Mutating a minibinder against FliW

The target is the flagellar assembly protein FliW from Gemmatimonas sp.

Target sequence: MNSIAMDAVSAHAVPDDVAIDVQFPMPLWGIPHARTYALRPASREGVWWLQSHEEPVTTFVLADPFVVEPSYAIDLGEKEKASLRATSADDVIALVILTLPAGPVQPVTGNFRAPVVINLRAGLGLQVVNRDESQHLTRPVSLGAYPLRHDGMAAPATDG

Starting binder sequence: MSASQNRPGTRETVVAFLADYLPDPGDRPSERDIRQIAKRYIMSEERIREIVREYIEEQERAAR

Predicted structure:
């Protein structure tokens, strides 16, 4: 049973490191030299890590705005759809970039005005301006509102 | 502006994130979270695990 030690510790605990590669035909705002990112799920459902492949490494936390605002919607123009290789809203997801606290009294906030829209199948992303003018650039977000994945405390990770 | 670039953190800044990310006693981050937090704050994974462990212990003690 060569898998006892390996399976108990390794095979089922390791694999949450699957990344989806996402290319940005236009760079994210403020990061003009990074075009390729790895998107990985966080332990909270609807929360993602987005990390640039290019140096200097940039790491974002993204959150699904629908979880905290079920009426959240985006309206893509034809150029944006073409850039994403999307034919309908069903081809994409929208995620908001979070600004993490720099001190103990600062809240987590999200940019609900300029979400990152991703076609996961095509591996393409684009930051767009939401046409809903009521959406704000800095909106408080509680990450605790996102469900914690059932299996977040799985067996110890193995090498790799 | 590189406001989104990874920046060196401190225990205090990591704890501020954890307070929002793990608000309930018993909440735990995944190992992926640990690696990404370490990257985001330019700290070793070992140091992040230490901060997380201490944070969780304090939250559990406070909940009793």
């Amino acid at each position: 049973m060569n898998s006892i030690a390996m399976d108990a510790v390794s095979a089922h605990a390791v694999p949450d490191d699957v990344a989806i590669d996402v290319q940005f035909p236009m760079p994210l705002w403020g990061i003009p030299h990074a075009r390729t990112y790895a998107l990985r799920p966080a332990s909270r459902e609807g929360v993602w890590w987005l990390q640039s492949h290019e140096e200097p490494v940039t790491t974002f936390v993204l959150a699904d705005p629908f979880v905290v605002e079920p009426s959240y919607a985006i309206d893509l123009g034809e150029k944006e759809k073409a850039s994403l290789r999307a034919t309908s809203a069903d081809d994409v997801i929208a995620l908001v970039i979070l600004t993490l606290p720099a001190g103990p009294v600062q809240p987590v906030t999200g940019n609900f005005r300029a979400p990152v829209v991703i076609n996961l199948r095509a591996g393409l992303g684009l930051q767009v301006v939401n046409r809903d003018e009521s959406q704000h650039l800095t909106r408080p977000v509680s990450l605790g509102a996102y469900p914690l994945r059932h299996d977040g405390m799985a067996a110890p990770a193995t090498d790799g | 502006m590189s406001a989104s670039q990874n920046r060196p953190g401190t225990r205090e800044t990591v704890v501020a994130f954890l307070a929002d990310y793990l608000p309930d006693p018993g909440d735990r981050p995944s190992e992926r979270d640990i690696r990404q937090i370490a990257k985001r704050y330019i700290m070793s994974e070992e140091r992040i695990r230490e901060i997380v462990r201490e944070y969780i212990e304090e939250q559990e003690r406070a909940a009793r």

All structures and outcomes here are computed predictions about the interface, and none has been checked by experiment.

Round 1. Binder R40, in helix 2, rests against target T59. What does the mutation R40H do?

Result: The design ranks better and becomes the baseline for the next comparison. H40 hydrogen-bonds to target T59 and contacts L100. The compact ring probably suits this spot by offering both a polar edge and a flat face.

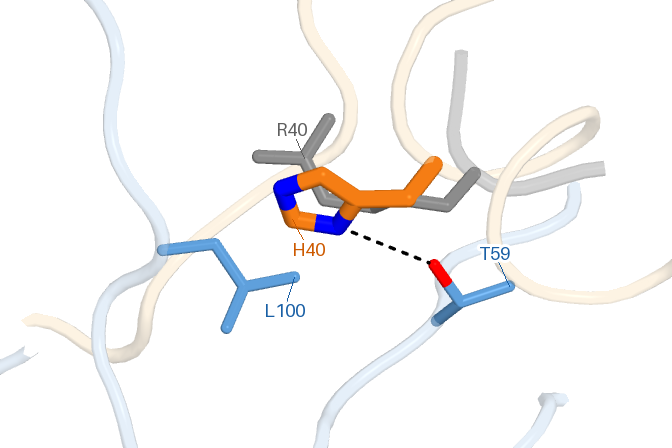
R40H beside target T59 and L100, with the old side chain in gray, the new one in orange and target residues in blue. These views use one predicted model apiece and draw its polar contacts as dashes; the text follows the consensus of the predictions, so the two can differ.

Round 2. What happens with Q5I, Y21I, D33L and K39T together? Binder Q5 has no steady partner, while Y21 hydrogen-bonds to target S43 and R44 and touches L143. D33 hydrogen-bonds to target S43 and W49, and K39 lies against target Q51 and T59.

Result: This set ranks far worse and is dropped. The binder cannot be placed reliably, so its new contacts are unknown. Removing the polar groups that hold target S43 may contribute, but no mutation is isolated.

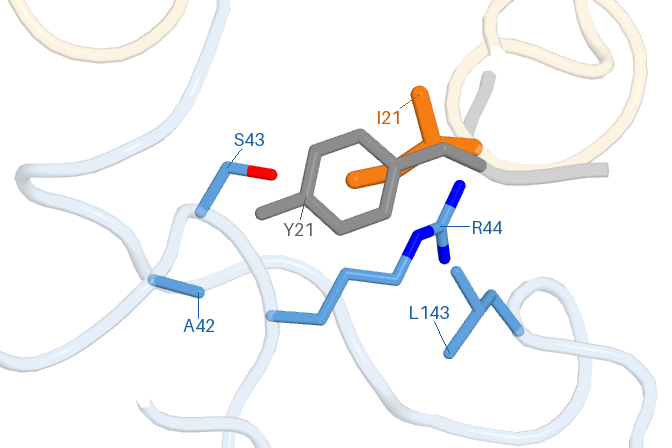
Y21I with target A42, S43, R44 and L143.

Round 3. In helix 1, binder E12 grazes target P104, and A16 sits against target P101 and P104. How do E12F and A16I fare?

Result: They are expected to hurt greatly, and the baseline stays. No dependable bound arrangement emerges. Extra bulk may crowd the target's proline-rich loop, though either mutation could be responsible.

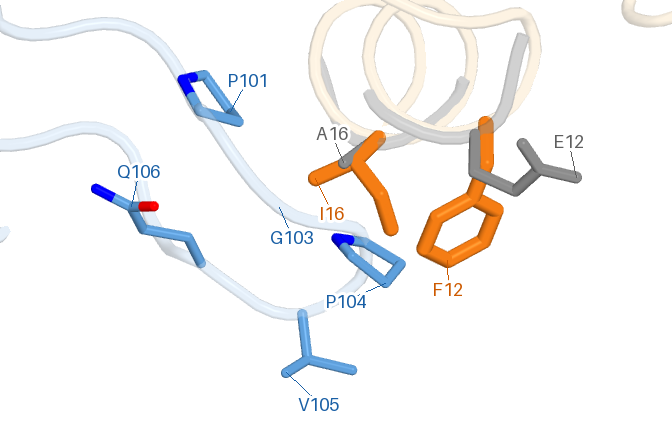
A16I and E12F overlaid on the earlier pose, near target P101, G103, P104, V105 and Q106.

Round 4. What about E12M with Y21K? Binder E12 only brushes target P104, whereas Y21 engages target S43, R44 and L143.

Result: The pair ranks far worse and is discarded, with the binder's placement uncertain. Lysine replaces an aromatic ring with a positive charge near target R44, a plausible penalty that cannot be separated from E12M.

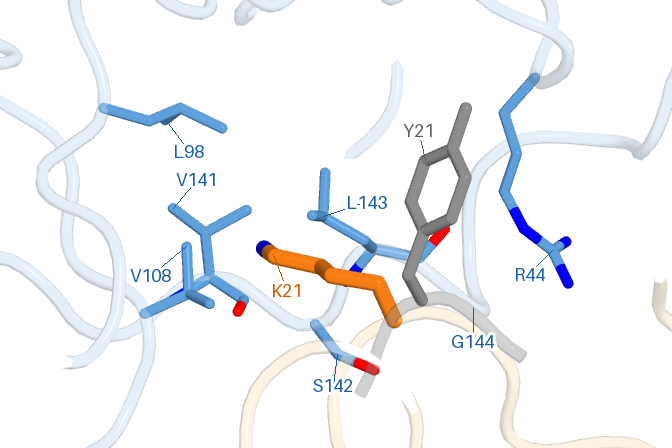
Y21K overlaid on the earlier pose, with target residues including R44, L98, V108 and L143.

Round 5. Binder R7, in the N-terminal loop, contacts target A102. Does reversing its charge with R7E matter?

Result: The ranking is about the same, so R7 stays. E7 just skims target A102, while binder N6 gains contact with target T59. Charge seems unimportant beside this small, neutral partner.

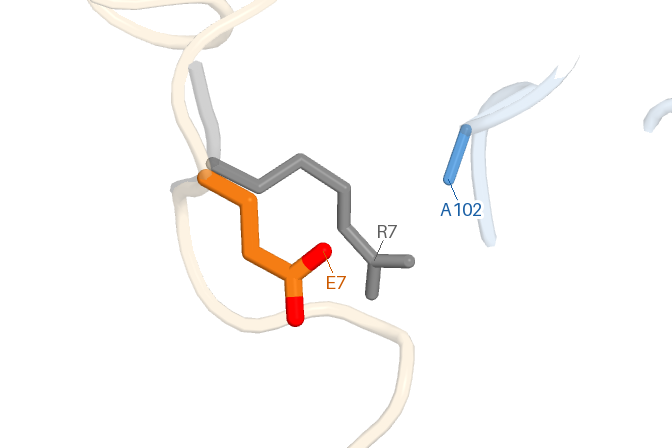
R7E next to target A102.

Round 6. Binder R32 hydrogen-bonds to the target backbone at P15, D16 and P41 and touches target R40, while binder I37 leans on target W49. What follows from R32K and I37D?

Result: The design ranks far worse, lacks a reliable placement and is set aside. Lysine probably cannot reproduce arginine's spread of hydrogen bonds, and aspartate puts a charge against a largely nonpolar ring. Either could explain the drop.

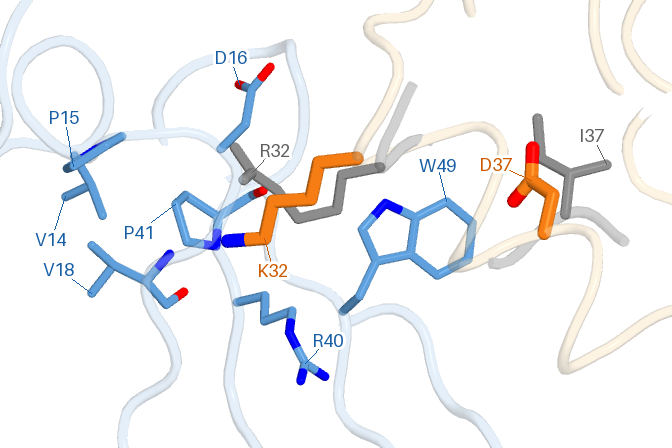
R32K and I37D overlaid on the earlier pose, with target residues including P15, D16, P41 and W49.

Round 7. How does the binder respond to D20S and Q36A? D20 touches target V108 and S142 and hydrogen-bonds to the backbone of L143 and G144. Q36 lies on target W49 and hydrogen-bonds to Q51.

Result: The pair is expected to help, and both mutations join the baseline. S20 keeps the backbone bonds, and A36 still meets target W49. Binder H40 gains a bond to the target T59 backbone, while binder N6 loses its bond to that residue's side chain. Smaller residues may preserve the useful contacts while burying fewer polar atoms.

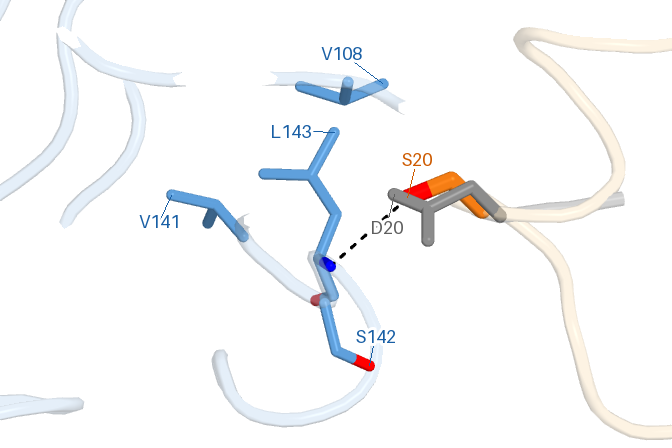
D20S with target V108, V141, S142 and L143.

Round 8. Binder S2 lightly touches target G30, and K39 rests on target Q51. What is the effect of S2P and K39N?

Result: There is little change in rank, and the baseline holds. P2 remains marginal, while N39 contacts and hydrogen-bonds to target T59. The binder's N-terminal loop also gains contacts with target I31, V57 and A102, showing that added contacts need not improve a prediction.

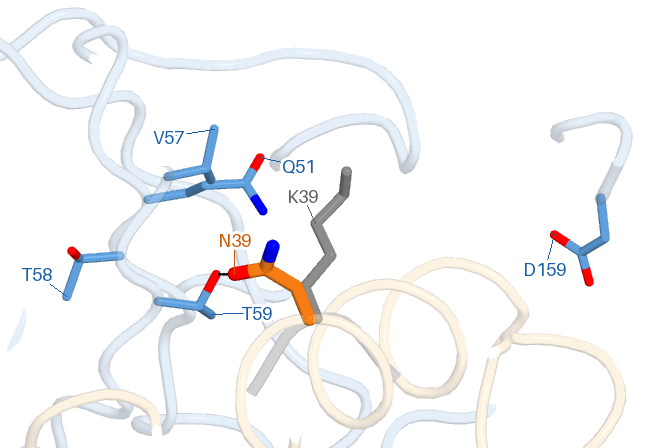
K39N among target Q51, V57, T58, T59 and D159.

Round 9. Between the helices, binder D27 forms a salt bridge with target R44 and touches L148. What does lengthening it through D27E do?

Result: The design ranks about level, so D27 is retained. E27 keeps the same partners, suggesting that this site accepts an acid of either length.

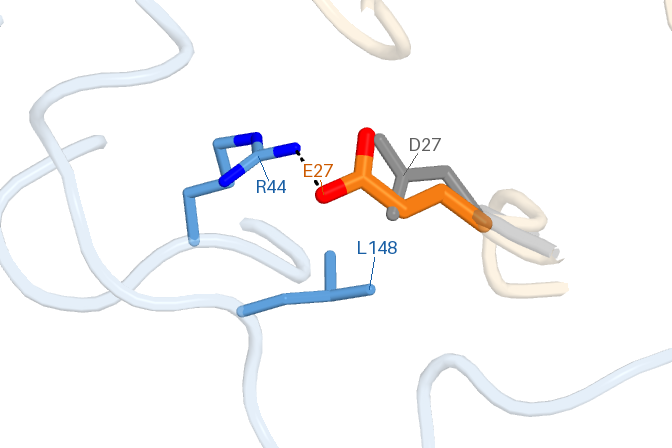
D27E with target R44 and L148.

Round 10. What if S2P and K39N come with S4G and Y21F? Binder S2 grazes target G30, and S4 grazes target G30, I31, T58 and F60. Y21 hydrogen-bonds to target S43 and lies against R44 and L143, while K39 touches target Q51.

Result: The combination ranks better, and all four mutations carry forward. The G4 backbone hydrogen-bonds to target T99, N39 bonds to target T59, and P2 has no steady partner. F21 gives up the bonds to target S43 but adds A42, keeping R44 and L143. Since S2P with K39N is neutral in round 8, the gain probably involves glycine's flexibility, phenylalanine's nonpolar fit, or both.

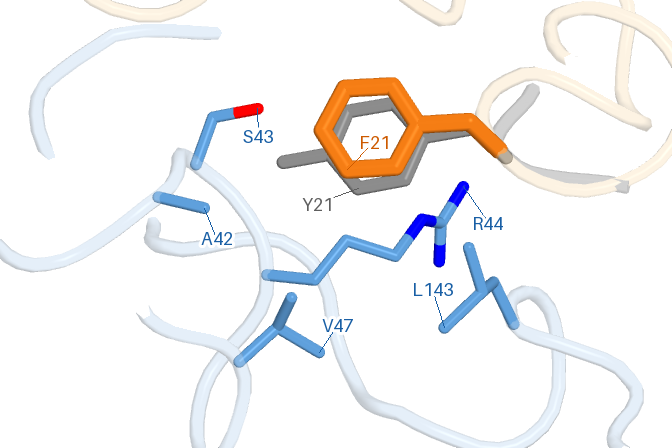
Y21F with target A42, S43, R44, V47 and L143.

Round 11. Binder F21 now sits among target A42, R44 and L143, and R28 brushes target S43. How do F21L and R28Y compare?

Result: They rank worse and are not kept. L21 retains target L143 and its backbone bond to R44 but no longer nestles against A42 or R44. Y28 finds no steady partner. Leucine may simply fill this space less well than a ring.

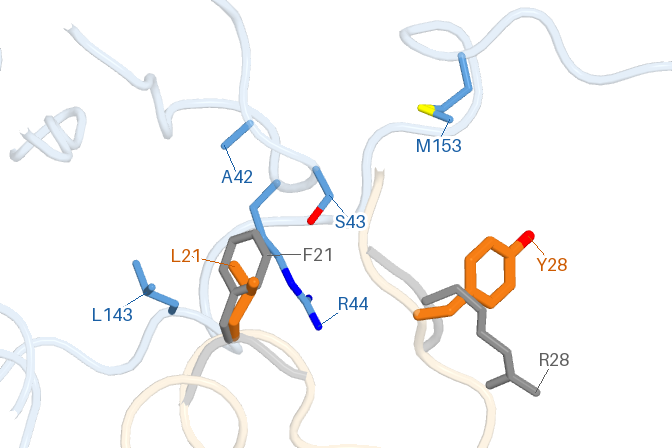
F21L and R28Y with target A42, S43, R44, L143 and M153.

Round 12. What does N39H do, given that binder N39 touches and hydrogen-bonds to target T59?

Result: This mutation is expected to hurt, so N39 remains. H39 still bonds to target T59 and leans on V57, but binder G4 loses its backbone bond to target T99. The ring may disturb how the N-terminal loop settles.

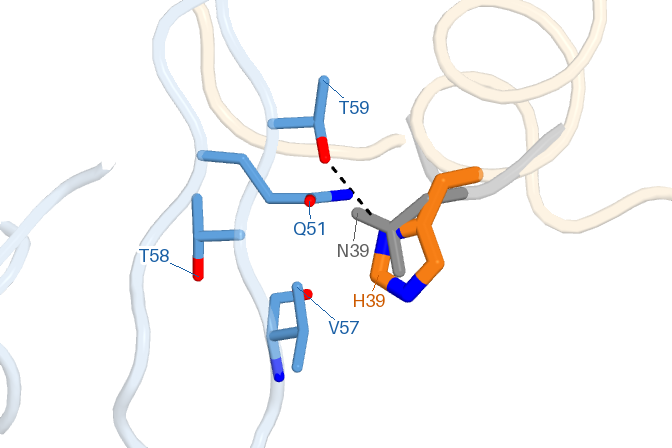
N39H beside target Q51, V57, T58 and T59.

Round 13. Binder E12 skims target P104, while D27 pairs with target R44 and touches L148. What comes of E12D and D27W?

Result: The variant ranks worse, leaving the baseline unchanged. D12 contacts target P104, and W27 spreads over target L148, A154 and A155. The lost salt bridge may be the cost, even though binder D24 takes over the pairing with target R44.

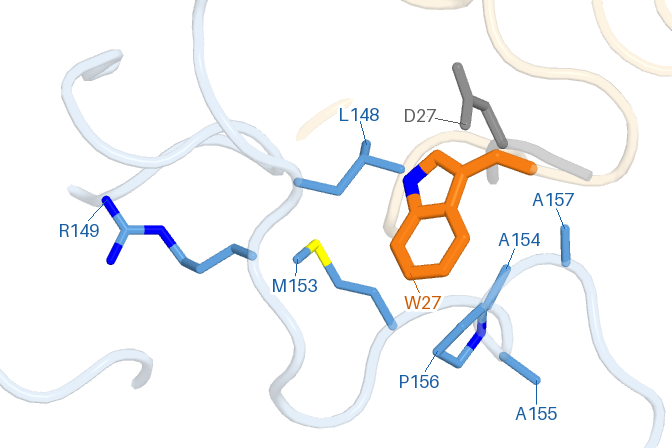
D27W with target residues including L148, A154 and A155.

Round 14. How do P25N and A36I perform? Binder P25 has no lasting contact, and A36 sits on target W49.

Result: They rank far worse and are rejected. N25 stays unengaged. I36 touches target A42 and W49, but binder F17 loses W49 and binder F21 loses A42. Branched isoleucine may displace these rings, although removing proline could also loosen the connecting loop.

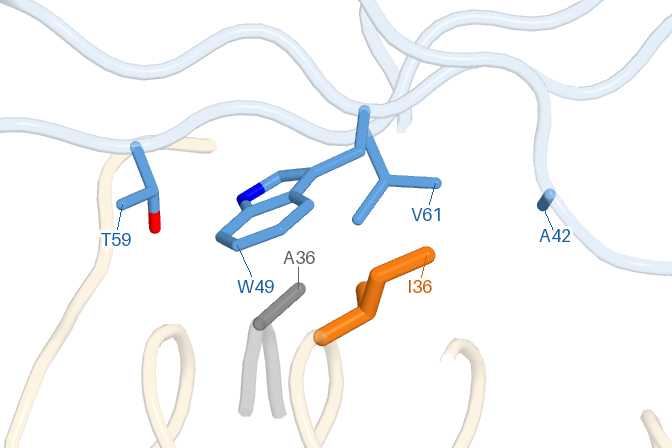
A36I with target A42, W49, T59 and V61.

Round 15. What happens with A16F, P23Q, D27T and R28V? Binder A16 contacts target P101 and P104, and P23 contacts target G144. D27 engages target R44 and L148, and R28 grazes target S43.

Result: The set is expected to hurt substantially and is dropped. F16 adds target G103 and V105, and Q23 hydrogen-bonds to target S142. T27 keeps only target L148, and V28 has no steady partner. The missing salt bridge or crowding at position 16 may outweigh the additions.

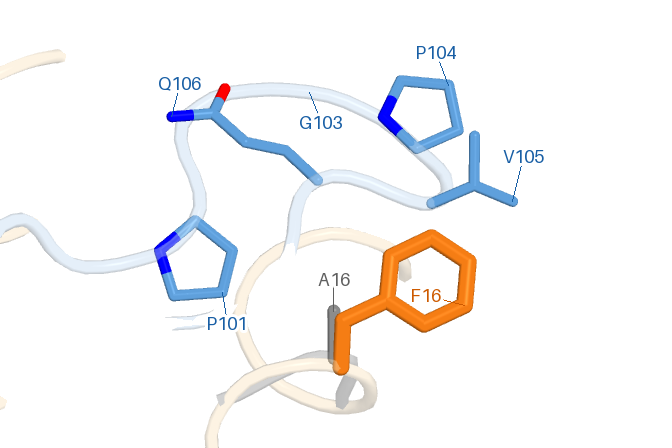
A16F against target P101, G103, P104, V105 and Q106.

Round 16. Binder Q5 lies against target I31, and I37 against target W49. What do Q5A and I37M do?

Result: The design ranks better and becomes the baseline. A5 meets target F60, and M37 stays on target W49. Binder R32 gains contact with target D16 and P41, as does binder H40 with target T59, while some contacts with target residues 101 to 103 fade. Flexible methionine may seat helix 2 better, or alanine may suit the nonpolar patch.

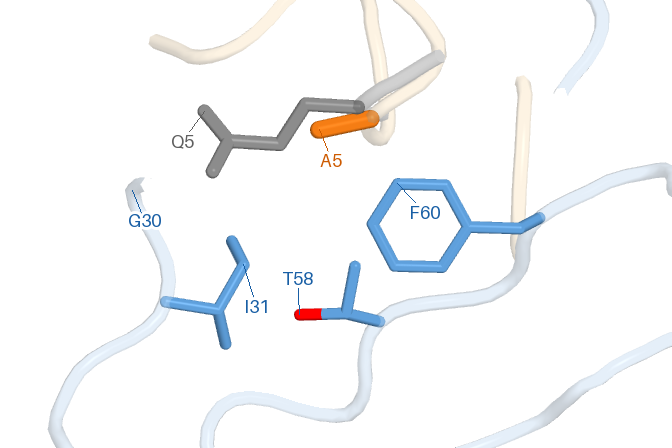
Q5A with target G30, I31, T58 and F60.

Round 17. What is the effect of E12R and S30I? Binder E12 makes only glancing contact with target P104, as does S30 with target S43 and D151.

Result: The pair ranks far worse and is not adopted. Neither new residue holds a contact, binder N39 loses its bond to target T59, and binder R32 sits less snugly on target P41. These modest changes do not explain so large a drop.

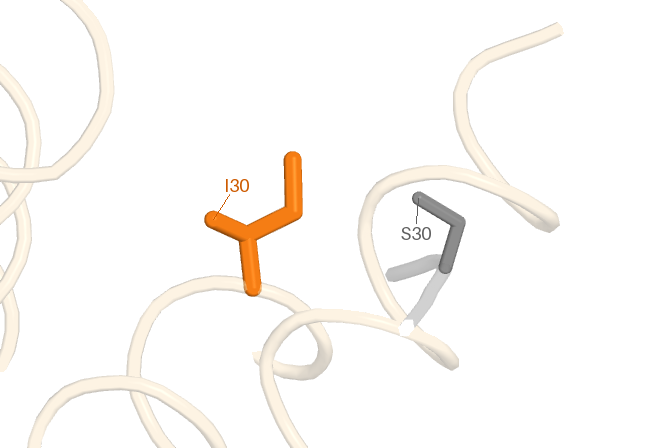
S30I with the old binder overlaid on the new pose and no target residue near enough to draw.

Round 18. Binder D27 engages target R44 and L148, while H40 bonds to the target T59 backbone and touches T59 and L100. How do D27E and H40W fare?

Result: Together they rank worse, and the baseline stands. Both residues keep their contacts and W40 adds target F60, but binder F17 loses target W49, and binder N39 loses target V57 and its bond to T59. Because D27E alone is neutral on an earlier baseline, tryptophan's bulk is the likelier cause.

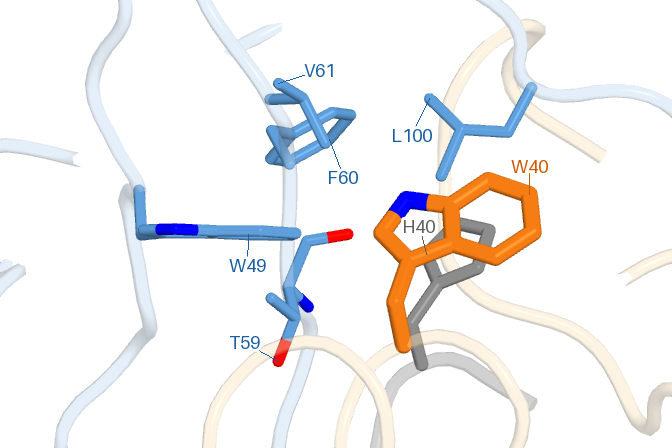
H40W among target W49, T59, F60, V61 and L100.

Round 19. What follows from N6I, F21L, D27S and D33E? Binder N6 bonds to the target backbone at V57 and T59, and F21 contacts target A42, R44 and L143. D27 pairs with target R44, and D33 bonds to target S43 and W49.

Result: This combination ranks far worse and is discarded. E33 keeps its hydrogen bonds and adds target A42, but I6 merely brushes target T58, L21 retains only its backbone bond, and S27 lacks the salt bridge. Binder S20 and P23 also lose their hold on the target L143–G144 stretch. The accumulated losses probably explain the outcome.

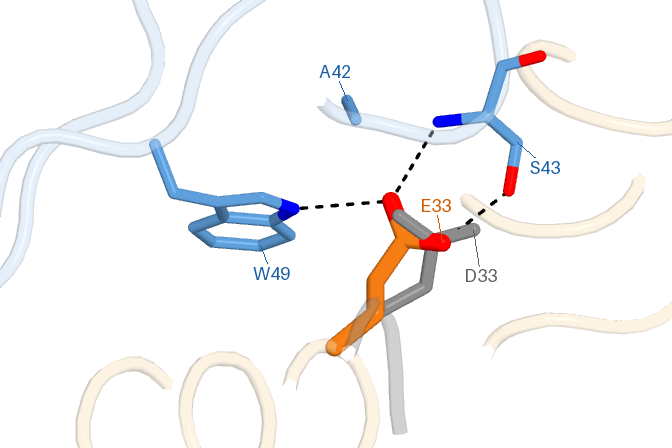
D33E with target A42, S43 and W49.

The best design is the baseline from round 16, which ranks far better than the start and has a confidently predicted interface. It carries S2P, S4G, Q5A, D20S, Y21F, Q36A, I37M, K39N and R40H.

Final binder sequence: MPAGANRPGTRETVVAFLASFLPDPGDRPSERDIRAMANHYIMSEERIREIVREYIEEQERAAR

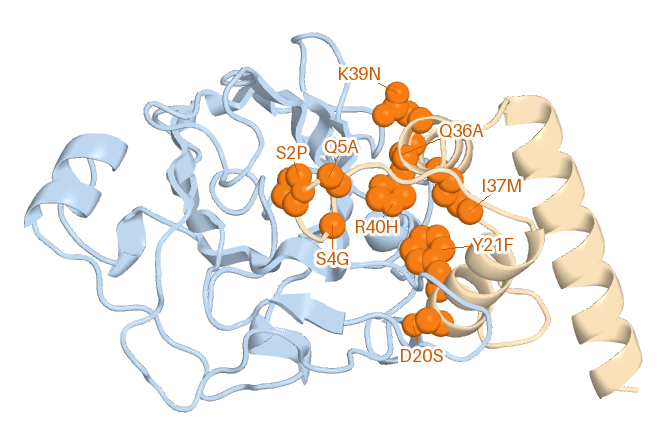
The whole final complex, with the target in pale blue, the binder in pale orange and side chains that differ from the start as orange spheres.

What does FliW want from a binder? The predictions favor a nonpolar center, with binder F17, A36 and M37 around target W49, and binder F21 against target A42, R44 and L143. Small residues suit the edges: binder G4 and A5 near target T99 and F60, A16 against the target's proline-rich loop, and S20 at the target L143–G144 backbone.

Polar side chains anchor the rest. Binder N6 and R32 bond to the target backbone, D33 bonds to target S43 and W49, and an acid at position 27 pairs with target R44. Beside target T59, single mutations favor histidine over arginine at binder position 40 and asparagine over histidine at 39.

The predictions disfavor designs with bulky residues at binder position 16, isoleucine at 36, aspartate at 37 or tryptophan at 40, and those lacking the ring at 21 or the acid at 27. Every variant altering E12 also ranks worse, despite its faint contact. These warnings come from combined mutations, so each remains an inference.